Researcher: The target is a bacterial translational machinery protein, or possibly one domain of it: MRTNVGLWIDHRKAIVVAVTEKGEEIKEIISEVEKQPRRSGDSPLKGTYESHQVPADDSLQRTFTGELNVYYDAVIAYIRDAESILIFGPGEAKEELKERLEKNNLGSRVVGIEIVDKMTNNQISAKTRQYFAKSR

The starting binder is a nanobody, numbered sequentially like the target: QVQLQESGGGLVQPGGSLRLSCAASGSTFSNLLWGWYRQDPGKGRELVALIDPNDKTNYAGSVKGRFTISRDNAKNTVYLEMSSLKPEDTAVYYCNAIDFGSGEPVAFFWGQGTQVTVSS

Structure prediction before any mutation:
Amino acid sequence: MRTNVGLWIDHRKAIVVAVTEKGEEIKEIISEVEKQPRRSGDSPLKGTYESHQVPADDSLQRTFTGELNVYYDAVIAYIRDAESILIFGPGEAKEELKERLEKNNLGSRVVGIEIVDKMTNNQISAKTRQYFAKSR
Amino acid sequence: QVQLQESGGGLVQPGGSLRLSCAASGSTFSNLLWGWYRQDPGKGRELVALIDPNDKTNYAGSVKGRFTISRDNAKNTVYLEMSSLKPEDTAVYYCNAIDFGSGEPVAFFWGQGTQVTVSS
């Protein structure tokens, strides 16, 4: 059975739509990252400072990056059998996920990467179906 | 709630071997993604190994060929067999489980960690 995946992703969550001959499944994977981001899903360091105050140490940034990598590993494990992967999202998470897919020798499975804003689950599902319907 | 407890860490010389165990309690465990992560002080957690419900595995490049992840569903336990240990393998090792089948959002579970020190 061939599975095509479209996913919307930011630093807080991934909405994964898996499409097969028999239908679609939707899964939400939530990042464990500290919850204080700006609306765009930018780096939390940008979202937490009012006056360029420097954090007490760099361990917060390294902890944030490590927690993101755990989250990306979970997303990759969920989608690793997909034949084609479309990634979309508003910020840097889509590129970071693509880089980690490449480290897992799955980069050739990525068929597109697109900048989009917030989307509902229905919009994410529709985008995924439309994308893979025309590529058949 | 799933609860995870690591064991098997310790001090070992370069070239040595250890077996880490992670025992799970509290729920059904056959449908989990299991993982081992490691962390040095002041650094983020780094992937070591993953095993999925179909026994497909993934390893960090730095440990491939030296470490083996496995699981025993009858014992609700995941293992990390570590061989040819190097000083750079020194870290706190964390067991992780992810339940893709519990509904949404996906649930993440962590153990408390076990120290591995590779030193002459």

Modeller: All structures and binding outcomes here come from computation, not from experiment.

Researcher: What does T57L+F100L do to the starting nanobody?

Modeller: It is expected to hurt. In CDR2, T57 only grazes target R80, and leucine finds no lasting partner. In CDR3, F100 rests against the target's helical A74 and Y78 while its backbone hydrogen-bonds to target K27. L100 trades all that for target A77, and binder P105 leaves target I30. Losing the ring may matter, but the two changes can't be separated.

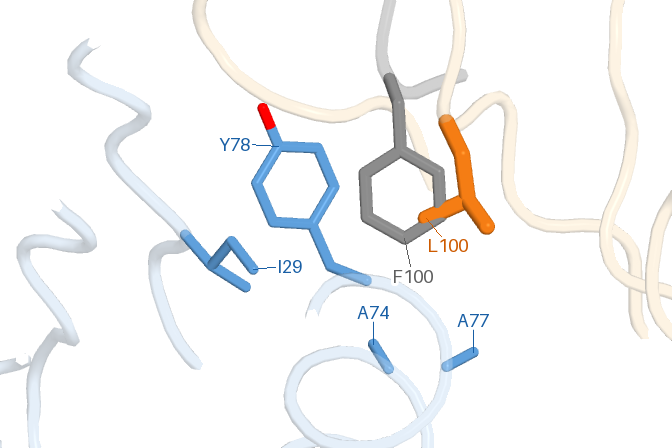
F100L near target I29, A74, A77 and Y78, with the old side chain gray, the new one orange and target residues blue. Only one of the repeated predictions is pictured each time, with dashes for its possible hydrogen bonds; the text counts only contacts that most of the models share.

Researcher: How about F108V, further along CDR3?

Modeller: That is predicted to be damaging. F108 spans target I29 on a strand, E32 in a loop, and V70 and A74 on the helix. Valine reaches only E32, and binder F100 also loses target A74. Valine is probably too short to cross to the helix.

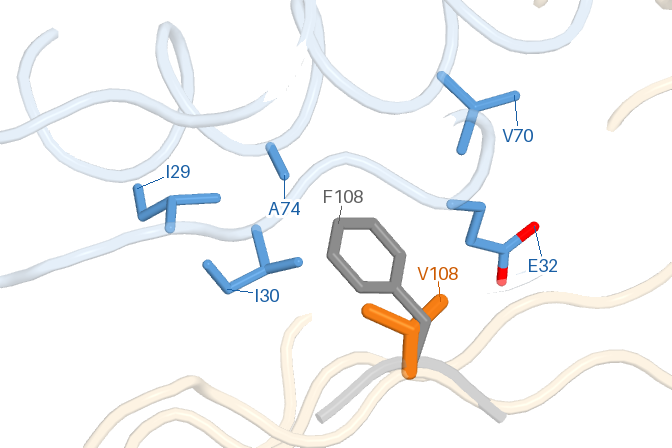
F108V with target I29, I30, E32, V70 and A74.

Researcher: And V106A, also in CDR3?

Modeller: This change is expected to help, and it gives us a new working design. Alanine keeps valine's backbone hydrogen bond with target E28 and its contact with target I29. Both this position and binder E104 stop touching target K27. A smaller residue may sit more comfortably against the strand, though the contacts alone don't explain the gain.

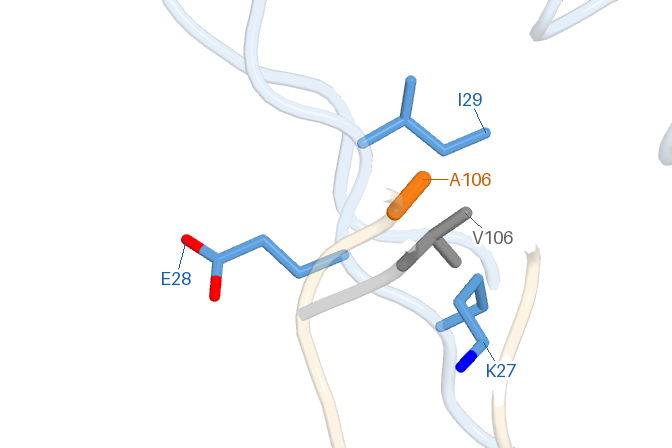
V106A beside target K27, E28 and I29.

Researcher: What if F100Y+G101V is added to that?

Modeller: The pair is predicted to be severely damaging. In the working design, both backbones hydrogen-bond to target K27, and F100 nestles against target I29, A74 and Y78. The variant can't be placed reliably, so there are no new contacts to compare. A hydroxyl might be awkward in that nonpolar patch, or valine might restrict the loop.

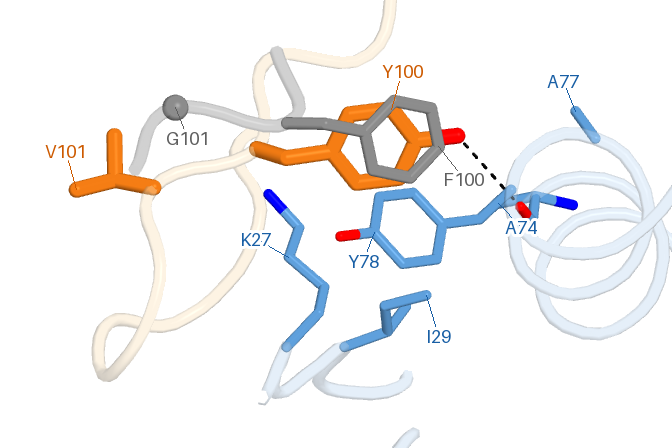
F100Y+G101V with target K27, I29, A74, A77 and Y78.

Researcher: How does A106E+F108Y fare?

Modeller: It is expected to hurt badly. E106 forms a salt bridge with target K27, and both new residues hydrogen-bond to the backbone of target I30. But the nanobody shifts, and the backbone bond with target E28 disappears. Position 108 loses target I29 and A74, binder F100 loses target I29 and Y78, and target A74 contacts binder L33 instead of I98. The new polar bonds apparently don't repay the disturbed fit.

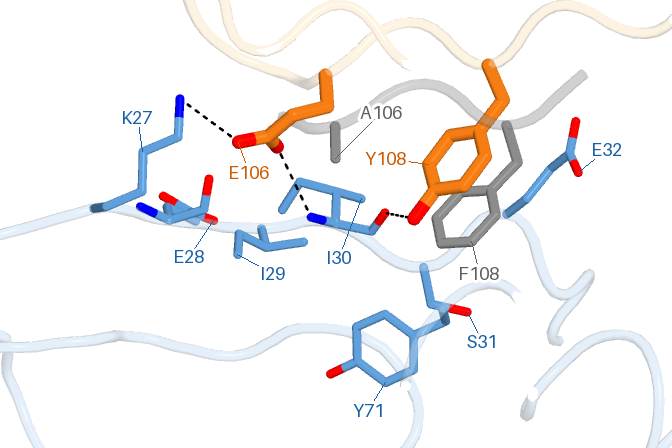
A106E+F108Y among target K27, E28, I29, I30, E32 and Y71.

Researcher: What about N54D in CDR2?

Modeller: It is predicted to be tolerated, with essentially no difference, so the working design stays. N54 only brushes target D81, and aspartate puts a negative charge near that acidic loop residue. Any repulsion seems minor, perhaps because water screens it at the edge of the interface.

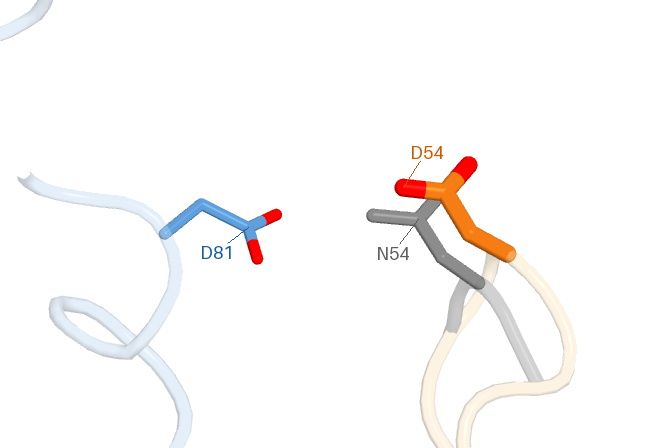
N54D next to target D81.

Researcher: And F100P+P105R?

Modeller: That design is predicted to be very damaging. Beforehand, F100 links the target's strand and helix, and P105 lies against target E28 and I30. Afterwards, no dependable binding arrangement emerges. Proline removes the aromatic ring and the backbone NH, while arginine adds a long, charged side chain, and either could be responsible.

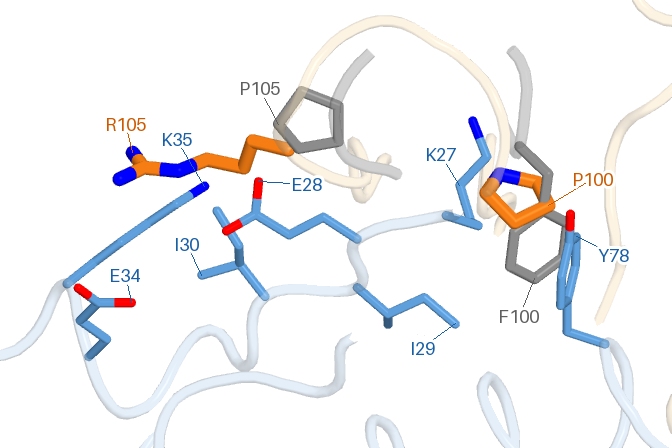
F100P+P105R laid onto the earlier design's pose, with target K27, E28, I29, I30 and Y78.

Researcher: What happens with P105V+A107K+F108M?

Modeller: The combination is predicted to be advantageous and becomes the working design. V105 touches target E28 and I30 as proline did, and position 107 has no lasting partner before or after. M108 gives up target I29 and A74 but keeps E32 and, unlike valine, V70. Binder A106 loses target I29, while binder E104 gains contact with target I26 and a backbone hydrogen bond with target E28. CDR3 may pair better with the strand, though no single change can take the credit.

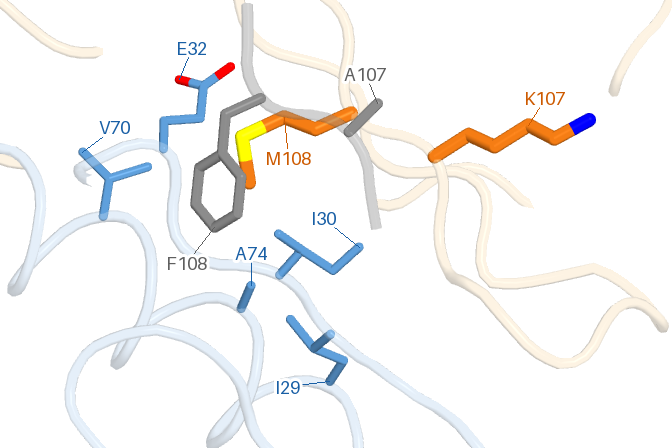
A107K and F108M with target I29, I30, E32, V70 and A74.

Researcher: What does D52Y+E104L do from there?

Modeller: It is expected to help, so both changes join the working design. In CDR2, D52 had no consistent partner, whereas tyrosine lies against the target's helical A77 and R80. L104 keeps the backbone bond with target E28 and extends its contact from I26 to K27 and E28. Binder F100 gains target A77, although binder K56 loses its salt bridge with target D81. Covering more surface and removing an acid near E28 are both plausible benefits.

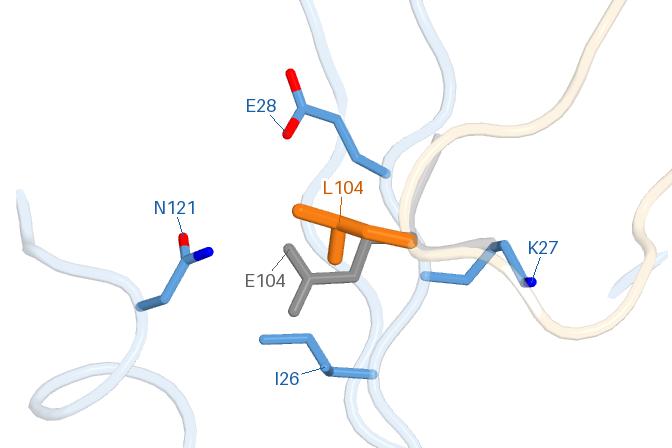
E104L with target I26, K27, E28 and N121.

Researcher: What about L104A+A106G?

Modeller: Expect those to hurt a great deal. Both positions keep their backbone bonds with target E28, but alanine loses leucine's side-chain contacts along target I26 to E28. Binder F100 also leaves target A77, and framework W110 loses its hydrogen bond to target E32. Backbone pairing alone seems insufficient, and glycine may loosen the loop as well.

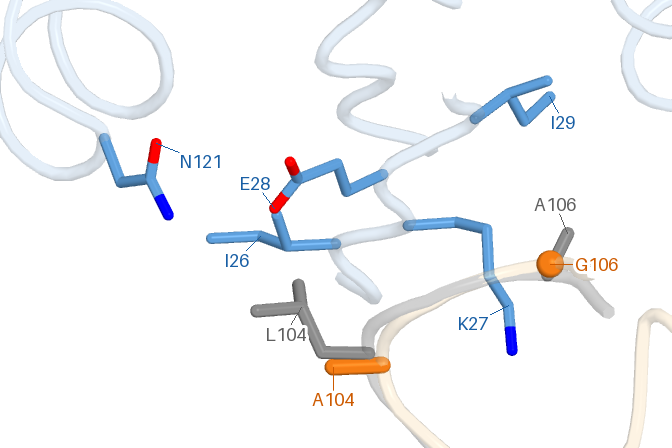
L104A+A106G beside target I26, K27, E28, I29 and N121.

Researcher: How does Y52R+V105I compare?

Modeller: It is predicted to be damaging. Arginine makes a salt bridge with target D81 and still touches target R80, but it loses A77 and brings its positive charge close to R80's. I105 contacts target E28 just as valine does. Hydrogen bonds from binder Y37 to target D73 and from binder N58 to target N104 vanish, as does binder F100's contact with target A77. Those losses suggest a poorer seat on the helices.

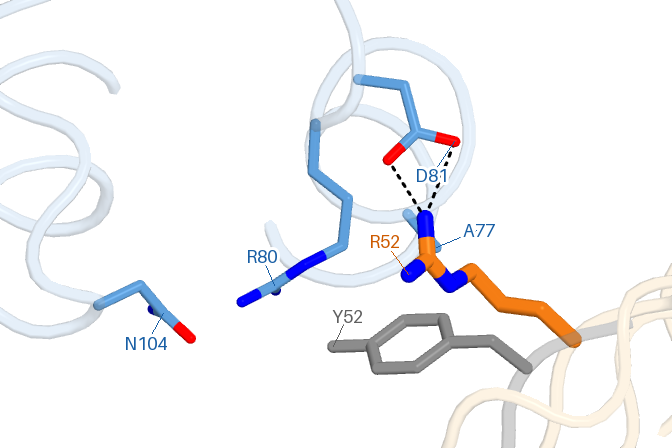
Y52R near target A77, R80, D81 and N104.

Researcher: And Y52M+V105M+A106V?

Modeller: Together they are expected to hurt. M52 holds target R80 but not A77. Along the strand, M105 adds target I30, and V106 adds side-chain contact with target K27, E28 and I29. Yet binder F100 loses target I29 and A77. The extra bulk may displace the ring, which would fit alanine's earlier advantage at 106, though tyrosine's removal could also be responsible.

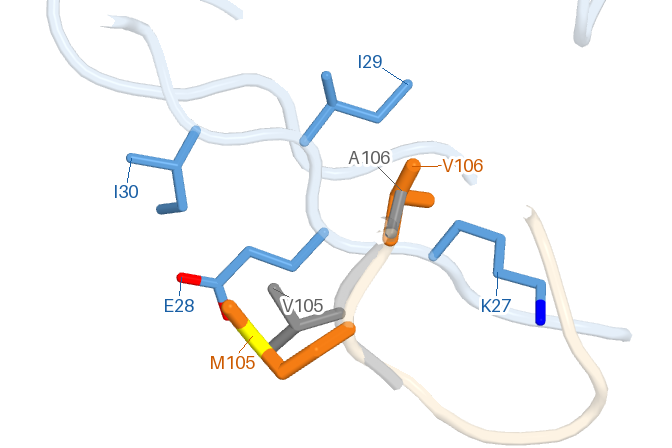
V105M and A106V with target K27, E28, I29 and I30.

Researcher: What is the prediction for Y52S+N54F+L104E?

Modeller: It is predicted to be highly damaging. Serine loses tyrosine's contacts with target A77 and R80, and F54 finds no partner where asparagine skimmed target D81. E104 retains target I26 and the backbone bond with E28, but not leucine's wider coverage. Binder F100 again leaves target A77. This largely undoes what D52Y+E104L brought, supporting that pair without showing which member matters more.

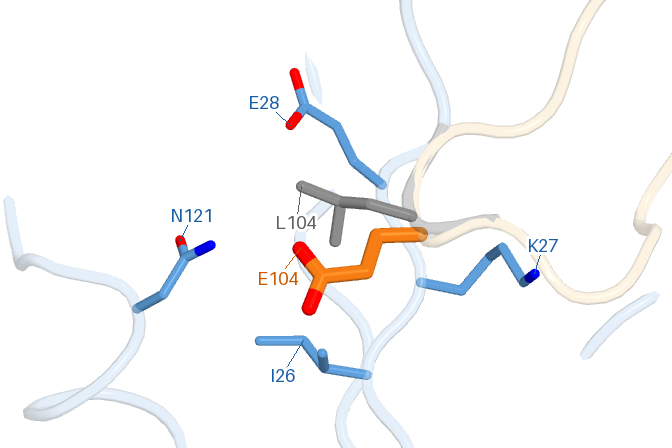
L104E with target I26, K27, E28 and N121.

Researcher: What about G101P+G103S in CDR3?

Modeller: This pair is expected to hurt. Both positions still hydrogen-bond to target K27 through their backbones. Binder Y52 gains a hydrogen bond to target R80, and binder A106 regains target I29. However, binder F100 loses its bond to target K27 and its contact with A77. The glycines may permit a turn that positions F100 well.

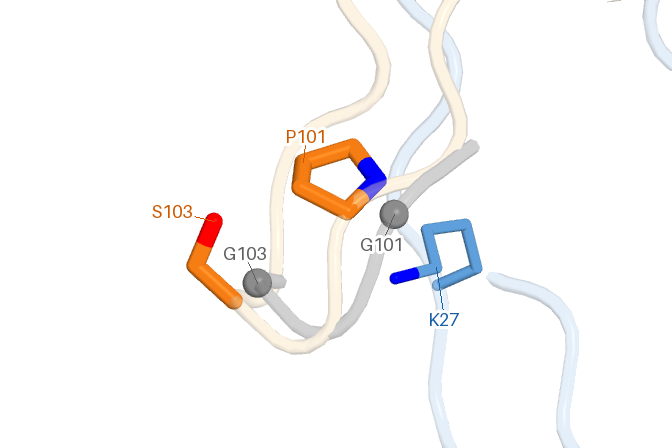
G101P+G103S around target K27.

Researcher: And F100L by itself?

Modeller: It is predicted to be strongly damaging. Phenylalanine touches target I29, A77 and Y78 and has its backbone bond to K27, whereas leucine keeps only Y78. The hydrogen bonds from binder Y37 to target D73 and binder W110 to target E32 also go, and the returning salt bridge from binder K56 to target D81 doesn't compensate. This isolated change suggests that being hydrophobic isn't enough here, and that the broad ring helps seat the whole nanobody.

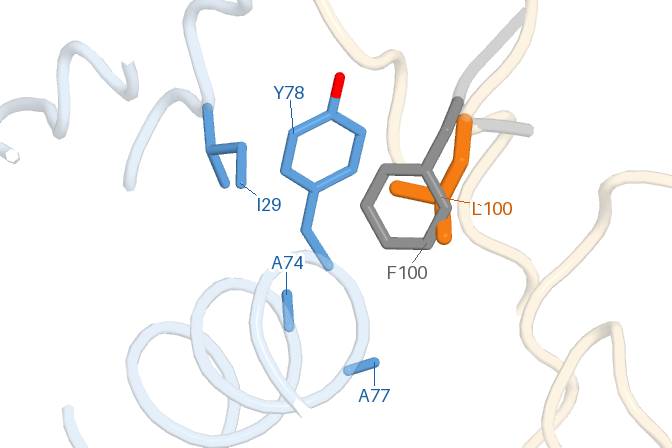
F100L with target I29, A74, A77 and Y78.

Researcher: Which design comes out best overall?

Modeller: The one carrying D52Y+E104L+P105V+V106A+A107K+F108M. It is predicted to bind far better than the start, with a confidently modelled interface.

Its sequence is: QVQLQESGGGLVQPGGSLRLSCAASGSTFSNLLWGWYRQDPGKGRELVALIYPNDKTNYAGSVKGRFTISRDNAKNTVYLEMSSLKPEDTAVYYCNAIDFGSGLVAKMFWGQGTQVTVSS

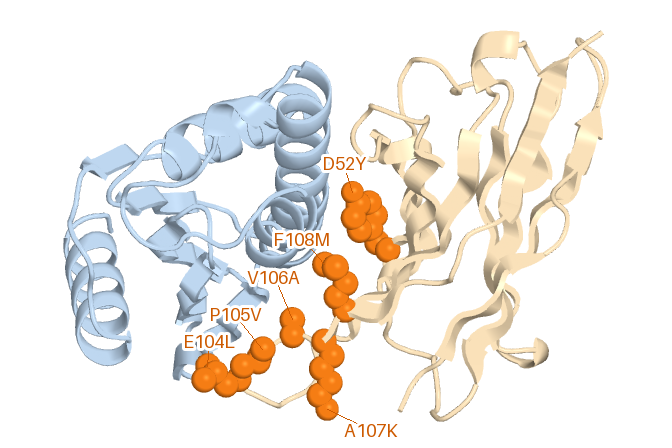
The whole final complex, with the target pale blue, the binder pale orange and side chains that differ from the start shown as orange spheres.

Researcher: So what does this target want from a binder?

Modeller: The predictions favor a CDR3 that pairs with the target's strand while covering the neighboring helix. Binder F100 bridges the two, and every design replacing it does worse. Binder G101 and G103 turn their backbones toward target K27, while positions 104 and 106 bond with target E28's backbone. Alanine is favored over valine at 106.

With less certainty, since they arrive in combinations, the predictions favor leucine at binder 104, valine at 105, a long nonpolar side chain such as methionine at 108 reaching target V70, and tyrosine at 52 over target A77 and R80. Binder L33 and I98 also cover the helix. Hydrogen bonds from binder Y37, N58 and W110 to target D73, N104 and E32 complete the interface, along with backbone bonds from binder G42 and G44 to target R62.

The predictions argue against shrinking binder 100 or 108 to leucine or valine respectively, replacing the loop's glycines, or giving up close nonpolar fit for a salt bridge. Added contacts repeatedly fail to pay off when F100 loses its own.